# Side-chain replacements in a minibinder against an Hsp90 ATPase activator homologue domain

Target (Activator of Hsp90 ATPase homologue 1/2-like C-terminal domain-containing protein): MQEGLVVRRETHVSAPPAAVFALLTDPEKILRWMGTEADVEPKPEGLYLVNVTGARFARGSFREVVPVHRLAYSFGWDDSDVVPPGSSLVEIDLIEQPDGTLVRLTHSGLPNAEQCAGHAEGWAHYLDRLSEVAAGRDPGPDPWHGRTG

Starting minibinder, 93 residues: SALSAEALEEIMRLFDENFELLAAGRFTREVREEFKRQLAEFVRRYDVTEADVRQVKAEMEARPAEDDPGESRYRRILVFYLLQRVKRYRRAR

Predicted structure:
């Protein structure tokens, strides 16, 4: 089993874990940093649906939600045979720090190195936007709006 | 077991109504929450299973579609909403 087919990112954000958790689980707050429409039910078997670019839906189902601290949801692209819904797992841990929160993201179950590289780039982009919003700044329009792939 | 013709007609009508809003860019938070409430009621009324969702999916795929990839996407999203309501309903039983 290939352990190297995992995206791992850590980023520090200047907000307490409860505020970051809300930015990850409240559909209206998600849209401040990612997507044009979102429907999210943060509980076991709850719905995850985000139109990430305005042209491409990610969808899945929550597997674990520990309020403030952790969430996990299955993940895939509605229009993809390569990373279809249910084929991968996103896990996010929120670790309190003296001056904010360490956001630890793991995206596993990706099928090859190309998909890992692409999703690593995607998460870098959106976690930077999350960091801006968490700090009380407006990251502005998403330059990736309209991307299909 | 399979959904009755009455149940199939009911869910397809609900899907058609929400498809119109989805295609028009009017599938707002309020519309989605009402749709979810209606799906939960439908699922409870007919004791809907995941096998029944596969039947509904097949019915959606069998319908004539315009040559519009967006229509296929919207149909998949509507079926996804139903599947998620069924999963939650059956977990709670």
């Amino acid at each position: 089993m290939q352990e190297g087919l995992v995206v791992r990112r850590e980023t520090h954000v200047s907000a307490p874990p409860a505020a970051v958790f809300a930015l990850l689980t409240d559909p209206e707050k998600i849209l401040r940093w990612m997507g044009t429409e979102a429907d999210v039910e943060p509980k076991p078997e709850g719905l995850y649906l985000v139109n990430v670019t305005g042209a491409r839906f990610a969808r899945g189902s929550f597997r674990e939600v520990v309020p403030v601290h952790r969430l996990a949801y299955s993940f895939g692209w509605d229009d993809s045979d390569v990373v279809p819904p249910g084929s991968s797992l996103v896990e996010i841990d929120l670790i309190e720090q003296p001056d904010g929160t360490l956001v630890r993201l793991t995206h596993s179950g990706l099928p090859n190195a190309e998909q890992c590289a692409g999703h690593a780039e995607g998460w870098a982009h959106y976690l930077d936007r999350l960091s801006e919003v968490a700090a009380g700044r407006d990251p502005g329009p998403d330059p990736w709006h309209g991307r299909t792939g | 077991s399979a959904l009755s013709a009455e149940a199939l007609e009911e869910i397809m009508r609900l899907f058609d109504e929400n498809f119109e809003l989805l295609a028009a860019g009017r599938f707002t938070r309020e519309v989605r929450e009402e749709f979810k409430r209606q799906l939960a009621e439908f699922v409870r009324r007919y004791d809907v299973t995941e096998a029944d969702v596969r039947q509904v999916k097949a019915e959606m795929e069998a319908r004539p579609a315009e040559d519009d990839p967006g229509e296929s996407r919207y149909r998949r999203i509507l079926v996804f909403y139903l599947l998620q309501r069924v999963k939650r309903y059956r977990r709670a039983r």

The site lay mainly on the target's strands, where a hydrophobic patch of L47, L49 and F57 was bordered by acidic residues, including E37, D39, E41 and E45. Binder helix 4 covered the patch, while helix 2 presented basic side chains to the acidic border.

All structures were predicted, and effects on binding were inferred by scoring the modelled interfaces rather than measured. Each variant carried one replacement and was compared with the baseline, the best design up to that point.

## Helix 4 across the target strands

The I77Y variant was far inferior to the starting design by the score. Binder I77 had rested against target L49 and F57, whereas the tyrosine variant could not be placed reliably on the target. Either the larger ring or its polar hydroxyl may have suited this nonpolar surface poorly.

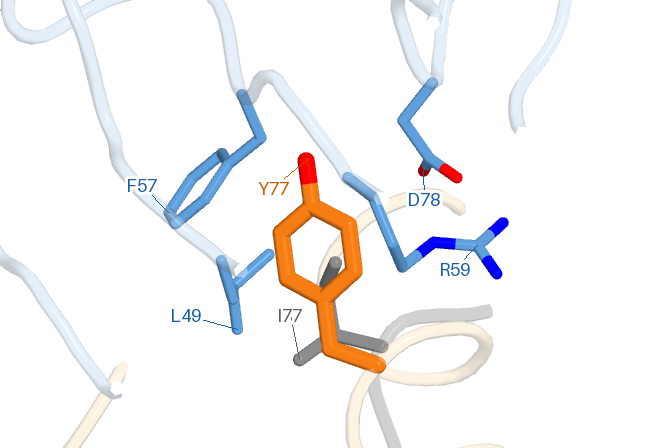
I77Y is shown with the old side chain in gray, the new one in orange, and target L49, F57, R59 and D78 in blue. In every panel, a dashed line is a polar contact in that particular model; the text counts only contacts that most of the models share.

R73M also underperformed by a wide margin in silico. Binder R73 had lain against target F57 and donated a hydrogen bond to the backbone of target A55. Methionine kept the F57 contact but has no side-chain donor, so the loss of a polar anchor was a plausible cause.

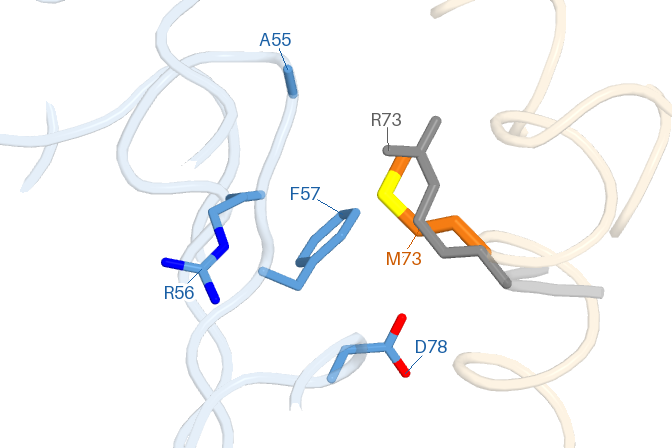
R73M is shown with target A55, R56, F57 and D78.

The F80L replacement produced a markedly inferior score. The binder's phenylalanine had spanned target L47, L49 and R59, and with leucine no dependable complex emerged. Hydrophobicity alone appeared insufficient here, perhaps because leucine lacks the reach and flat face of the ring.

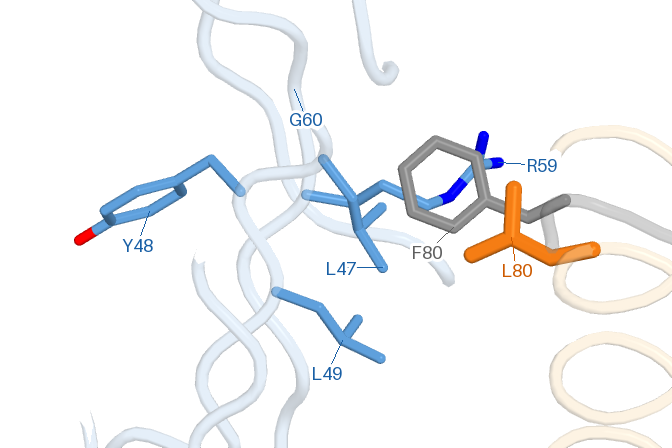
F80L is shown with target L47, Y48, L49, R59 and G60.

R73H fell far below the baseline in silico. The arginine's contacts with target A55 and F57 gave way to an uncertain binding mode. Histidine is shorter and mostly neutral, and may have been unable to reach the A55 backbone. The starting design remained the baseline.

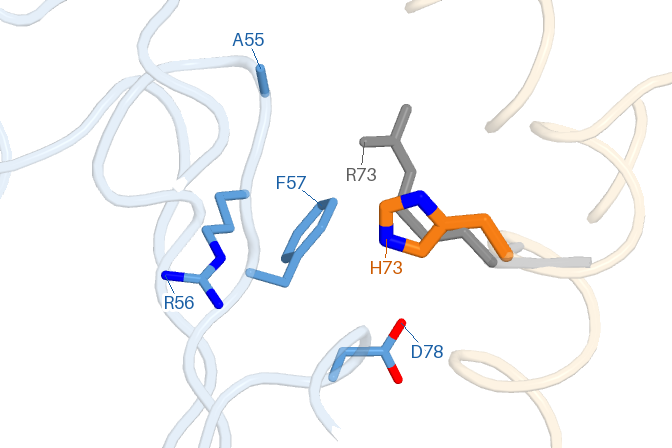
R73H is laid onto the earlier design's pose, beside target A55, R56, F57 and D78.

Q84H outperformed the starting design in silico and became the baseline. Binder Q84 had touched target L47 and formed a hydrogen bond with S61. Histidine bonded instead to the backbone of target E45 and lay against both G46 and L47. A compact, rigid ring with polar nitrogens probably suited this spot by combining packing with backbone hydrogen bonding.

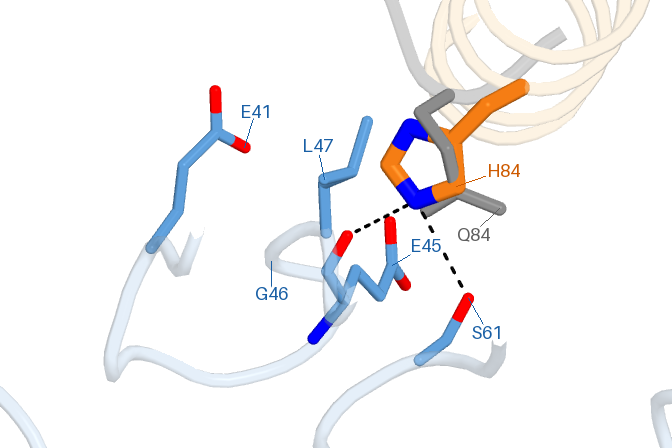
Q84H is shown with target E41, E45, G46, L47 and S61.

Enlarging that ring through H84W gave a design far inferior by the score, and histidine was retained. Tryptophan preserved the bond to the target E45 backbone and the contacts with G46 and L47, while adding packing against E45 and S61. The contacts did not explain the decline, but a broader footprint evidently did not ensure a better prediction.

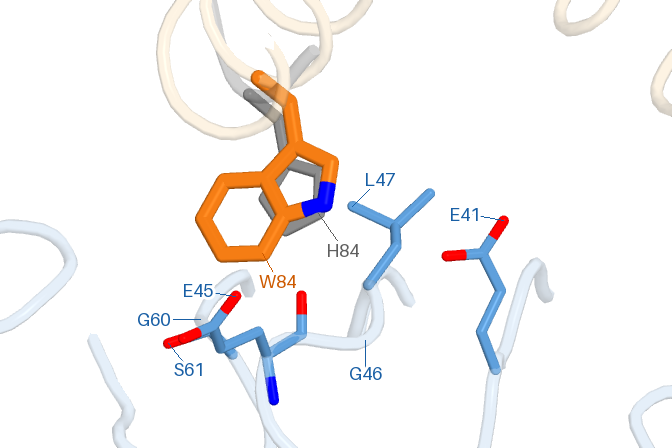
H84W is shown with target E41, E45, G46, L47, G60 and S61.

## Target D39 and the adjoining hydrophobic patch

On binder helix 2, R32H underperformed the baseline heavily in silico. Arginine had formed a salt bridge with target D39 and a hydrogen bond to the A38 backbone. Histidine still touched D39 but made neither polar interaction, which suggested a need for a long, positively charged side chain.

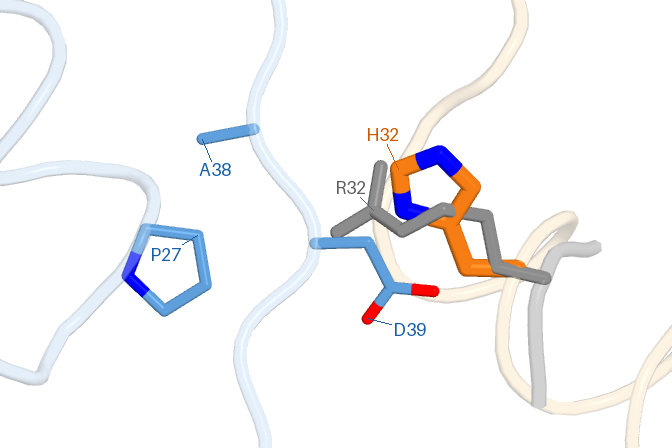
R32H is shown with target P27, A38 and D39.

By the score, Y81A on helix 4 was greatly inferior. The binder's tyrosine had joined the two chemistries of the site, with its ring against target L47 and L49 and its hydroxyl bonded to D39. Alanine can fill neither role, which probably explained why the prediction yielded no trustworthy arrangement of the chains.

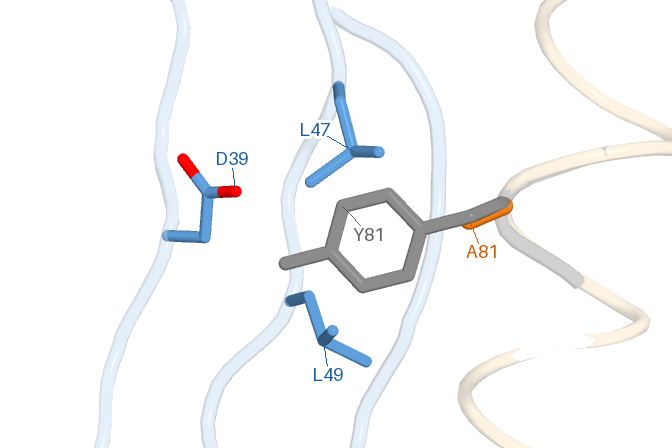
Y81A is laid onto the earlier design's pose, beside target D39, L47 and L49.

The R32N variant likewise scored far below the baseline. The arginine's links to target D39 and A38 disappeared, and the binder adopted a different pose in which asparagine bonded to the backbone of target D78. The shift was consistent with the D39 salt bridge helping to orient the binder.

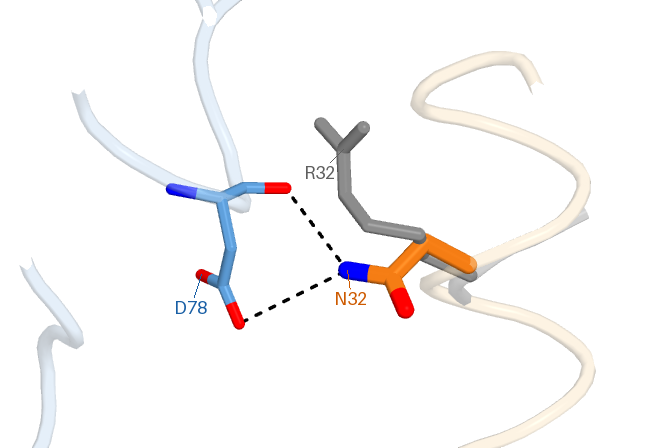
R32N is shown with target D78, with the old binder laid onto the new pose.

I77F proved superior by the score and was carried forward with H84. Phenylalanine kept the isoleucine's contacts with target L49 and F57 and extended to E37 and A38. Other contacts shifted as well. Binder R73 left target A55 for a salt bridge with E37, and binder K36 gained packing against target E41. Binder E33 no longer sat near the like charge of target D39, while binder R32 lost its packing against D39 but kept the salt bridge.

The gain may have reflected both fuller coverage of the patch and these adjustments. The contrast with I77Y pointed to the hydroxyl as tyrosine's liability, although the two rings were tested on baselines that differed at position 84.

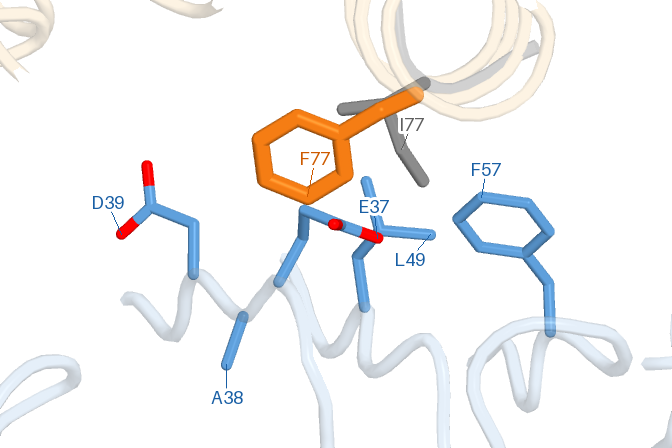
I77F is shown with target E37, A38, D39, L49 and F57, with the old binder laid onto the new pose.

## The acidic border and the binder helices facing it

R73Q was level with the new baseline in silico, and arginine was kept. Glutamine gave up the salt bridge and packing with target E37 and rested against F57, so that bridge appeared dispensable. Methionine and histidine had fared much worse here, but on the starting design. The tolerance could therefore have come from glutamine's flexible polar side chain or from the altered interface.

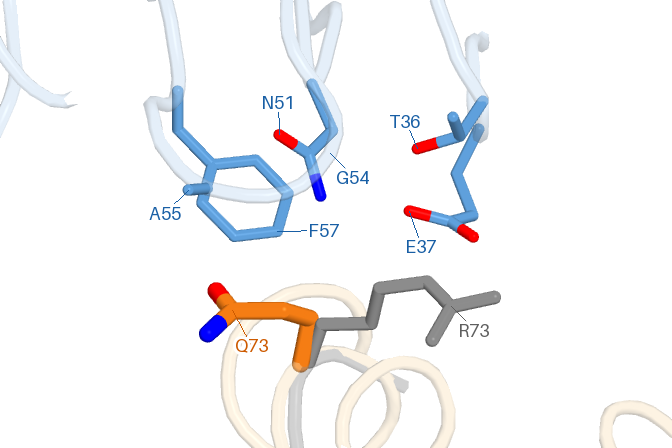
R73Q is shown with target T36, E37, N51, G54, A55 and F57.

The charge reversal R32E was far inferior by the score. It removed the binder arginine's salt bridge to target D39 and left the docking unresolved. Repulsion between the carboxylates was a likely contributor, and glutamate, like histidine and asparagine before it, could not supply a dependable positive charge.

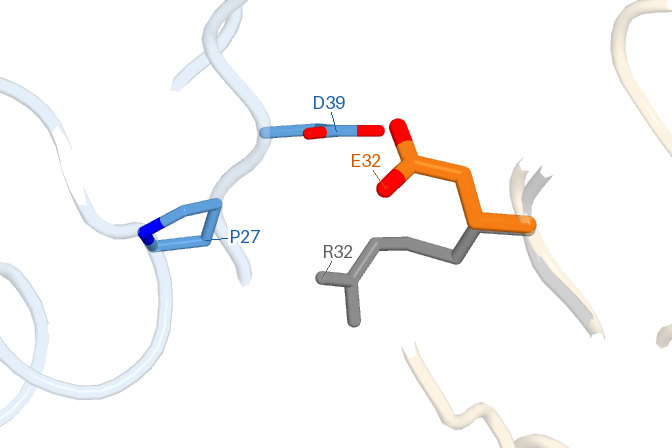
R32E is laid onto the earlier design's pose, beside target P27 and D39.

Y81R underperformed severely in silico. Binder Y81 had bonded to target D39 while covering L47 and L49, and the arginine variant gave no credible complex. Although arginine can in principle pair with aspartate, this result and Y81A together suggested that the position needed the hydroxyl-bearing aromatic ring.

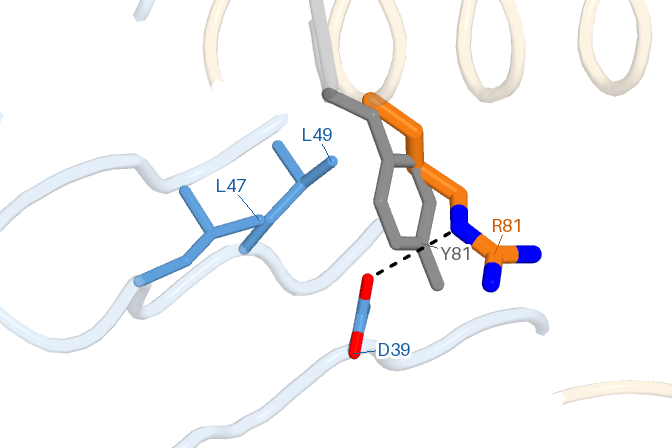
Y81R is shown with target D39, L47 and L49.

With Y46F on binder helix 2, the score was essentially unchanged, and the replacement was not adopted. Neither residue made a persistent contact with the target, so the hydroxyl presumably had little bearing on the interface.

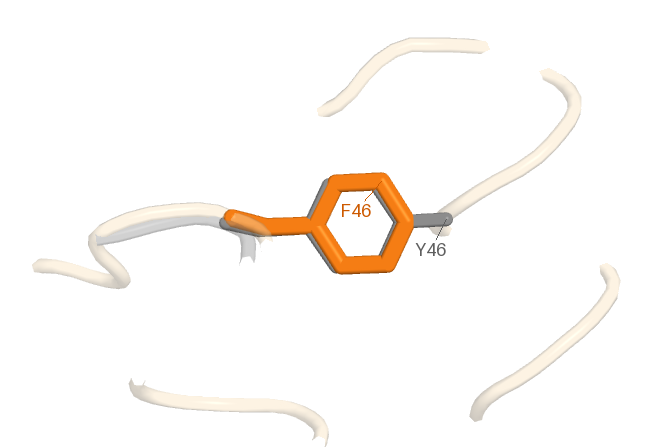
Y46F is shown with no target residue close enough to be drawn.

K36T, on the same helix, was much inferior to the baseline by the score. The binder's lysine had formed salt bridges with both target D39 and E41, and with threonine the binder's placement became uncertain. A short, neutral side chain was probably unable to span the two acids or offset their charge.

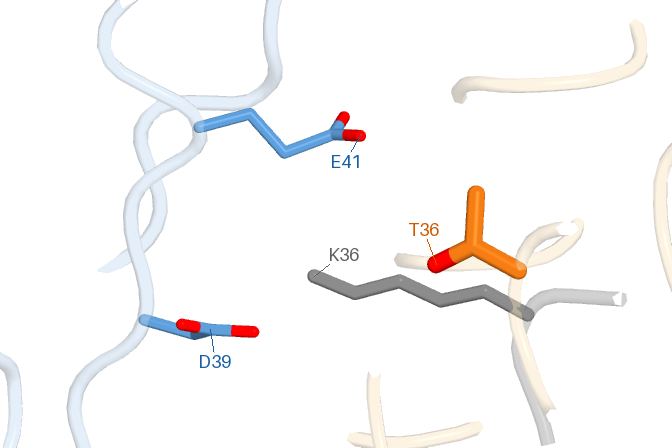
K36T is shown with target D39 and E41.

## The interface as a whole

The best design combined Q84H and I77F and far outperformed the starting design in silico. Its interface was predicted with confidence, and in this complex binder H84 formed hydrogen bonds to the backbone of both target E45 and L47.

Final sequence: SALSAEALEEIMRLFDENFELLAAGRFTREVREEFKRQLAEFVRRYDVTEADVRQVKAEMEARPAEDDPGESRYRRFLVFYLLHRVKRYRRAR

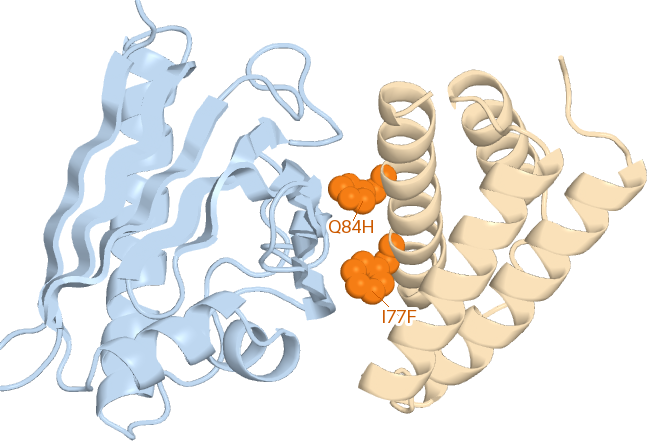
The whole final complex is shown with the target in pale blue, the binder in pale orange, and the side chains changed by I77F and Q84H as orange spheres.

The predictions favored an aromatic cluster on binder helix 4 over target L47, L49 and F57. It comprised phenylalanines at positions 77 and 80 and a tyrosine at 81 that also bonded to target D39. Beside it, position 84 did best with a compact histidine that engaged the target backbone. On helix 2, the preference was for long, positive side chains, with R32 facing target D39 and K36 bridging D39 and E41. Position 73 accepted arginine or glutamine once F77 and H84 were present, and position 46, outside the interface, accepted tyrosine or phenylalanine.

For predicted binding, the changes to avoid were removing the positive charge at binder position 32 or 36, giving up the aromatic ring at 80 or 81, and enlarging 84 to tryptophan. Tyrosine at 77 and methionine or histidine at 73 were also strongly disfavored, at least in the starting design.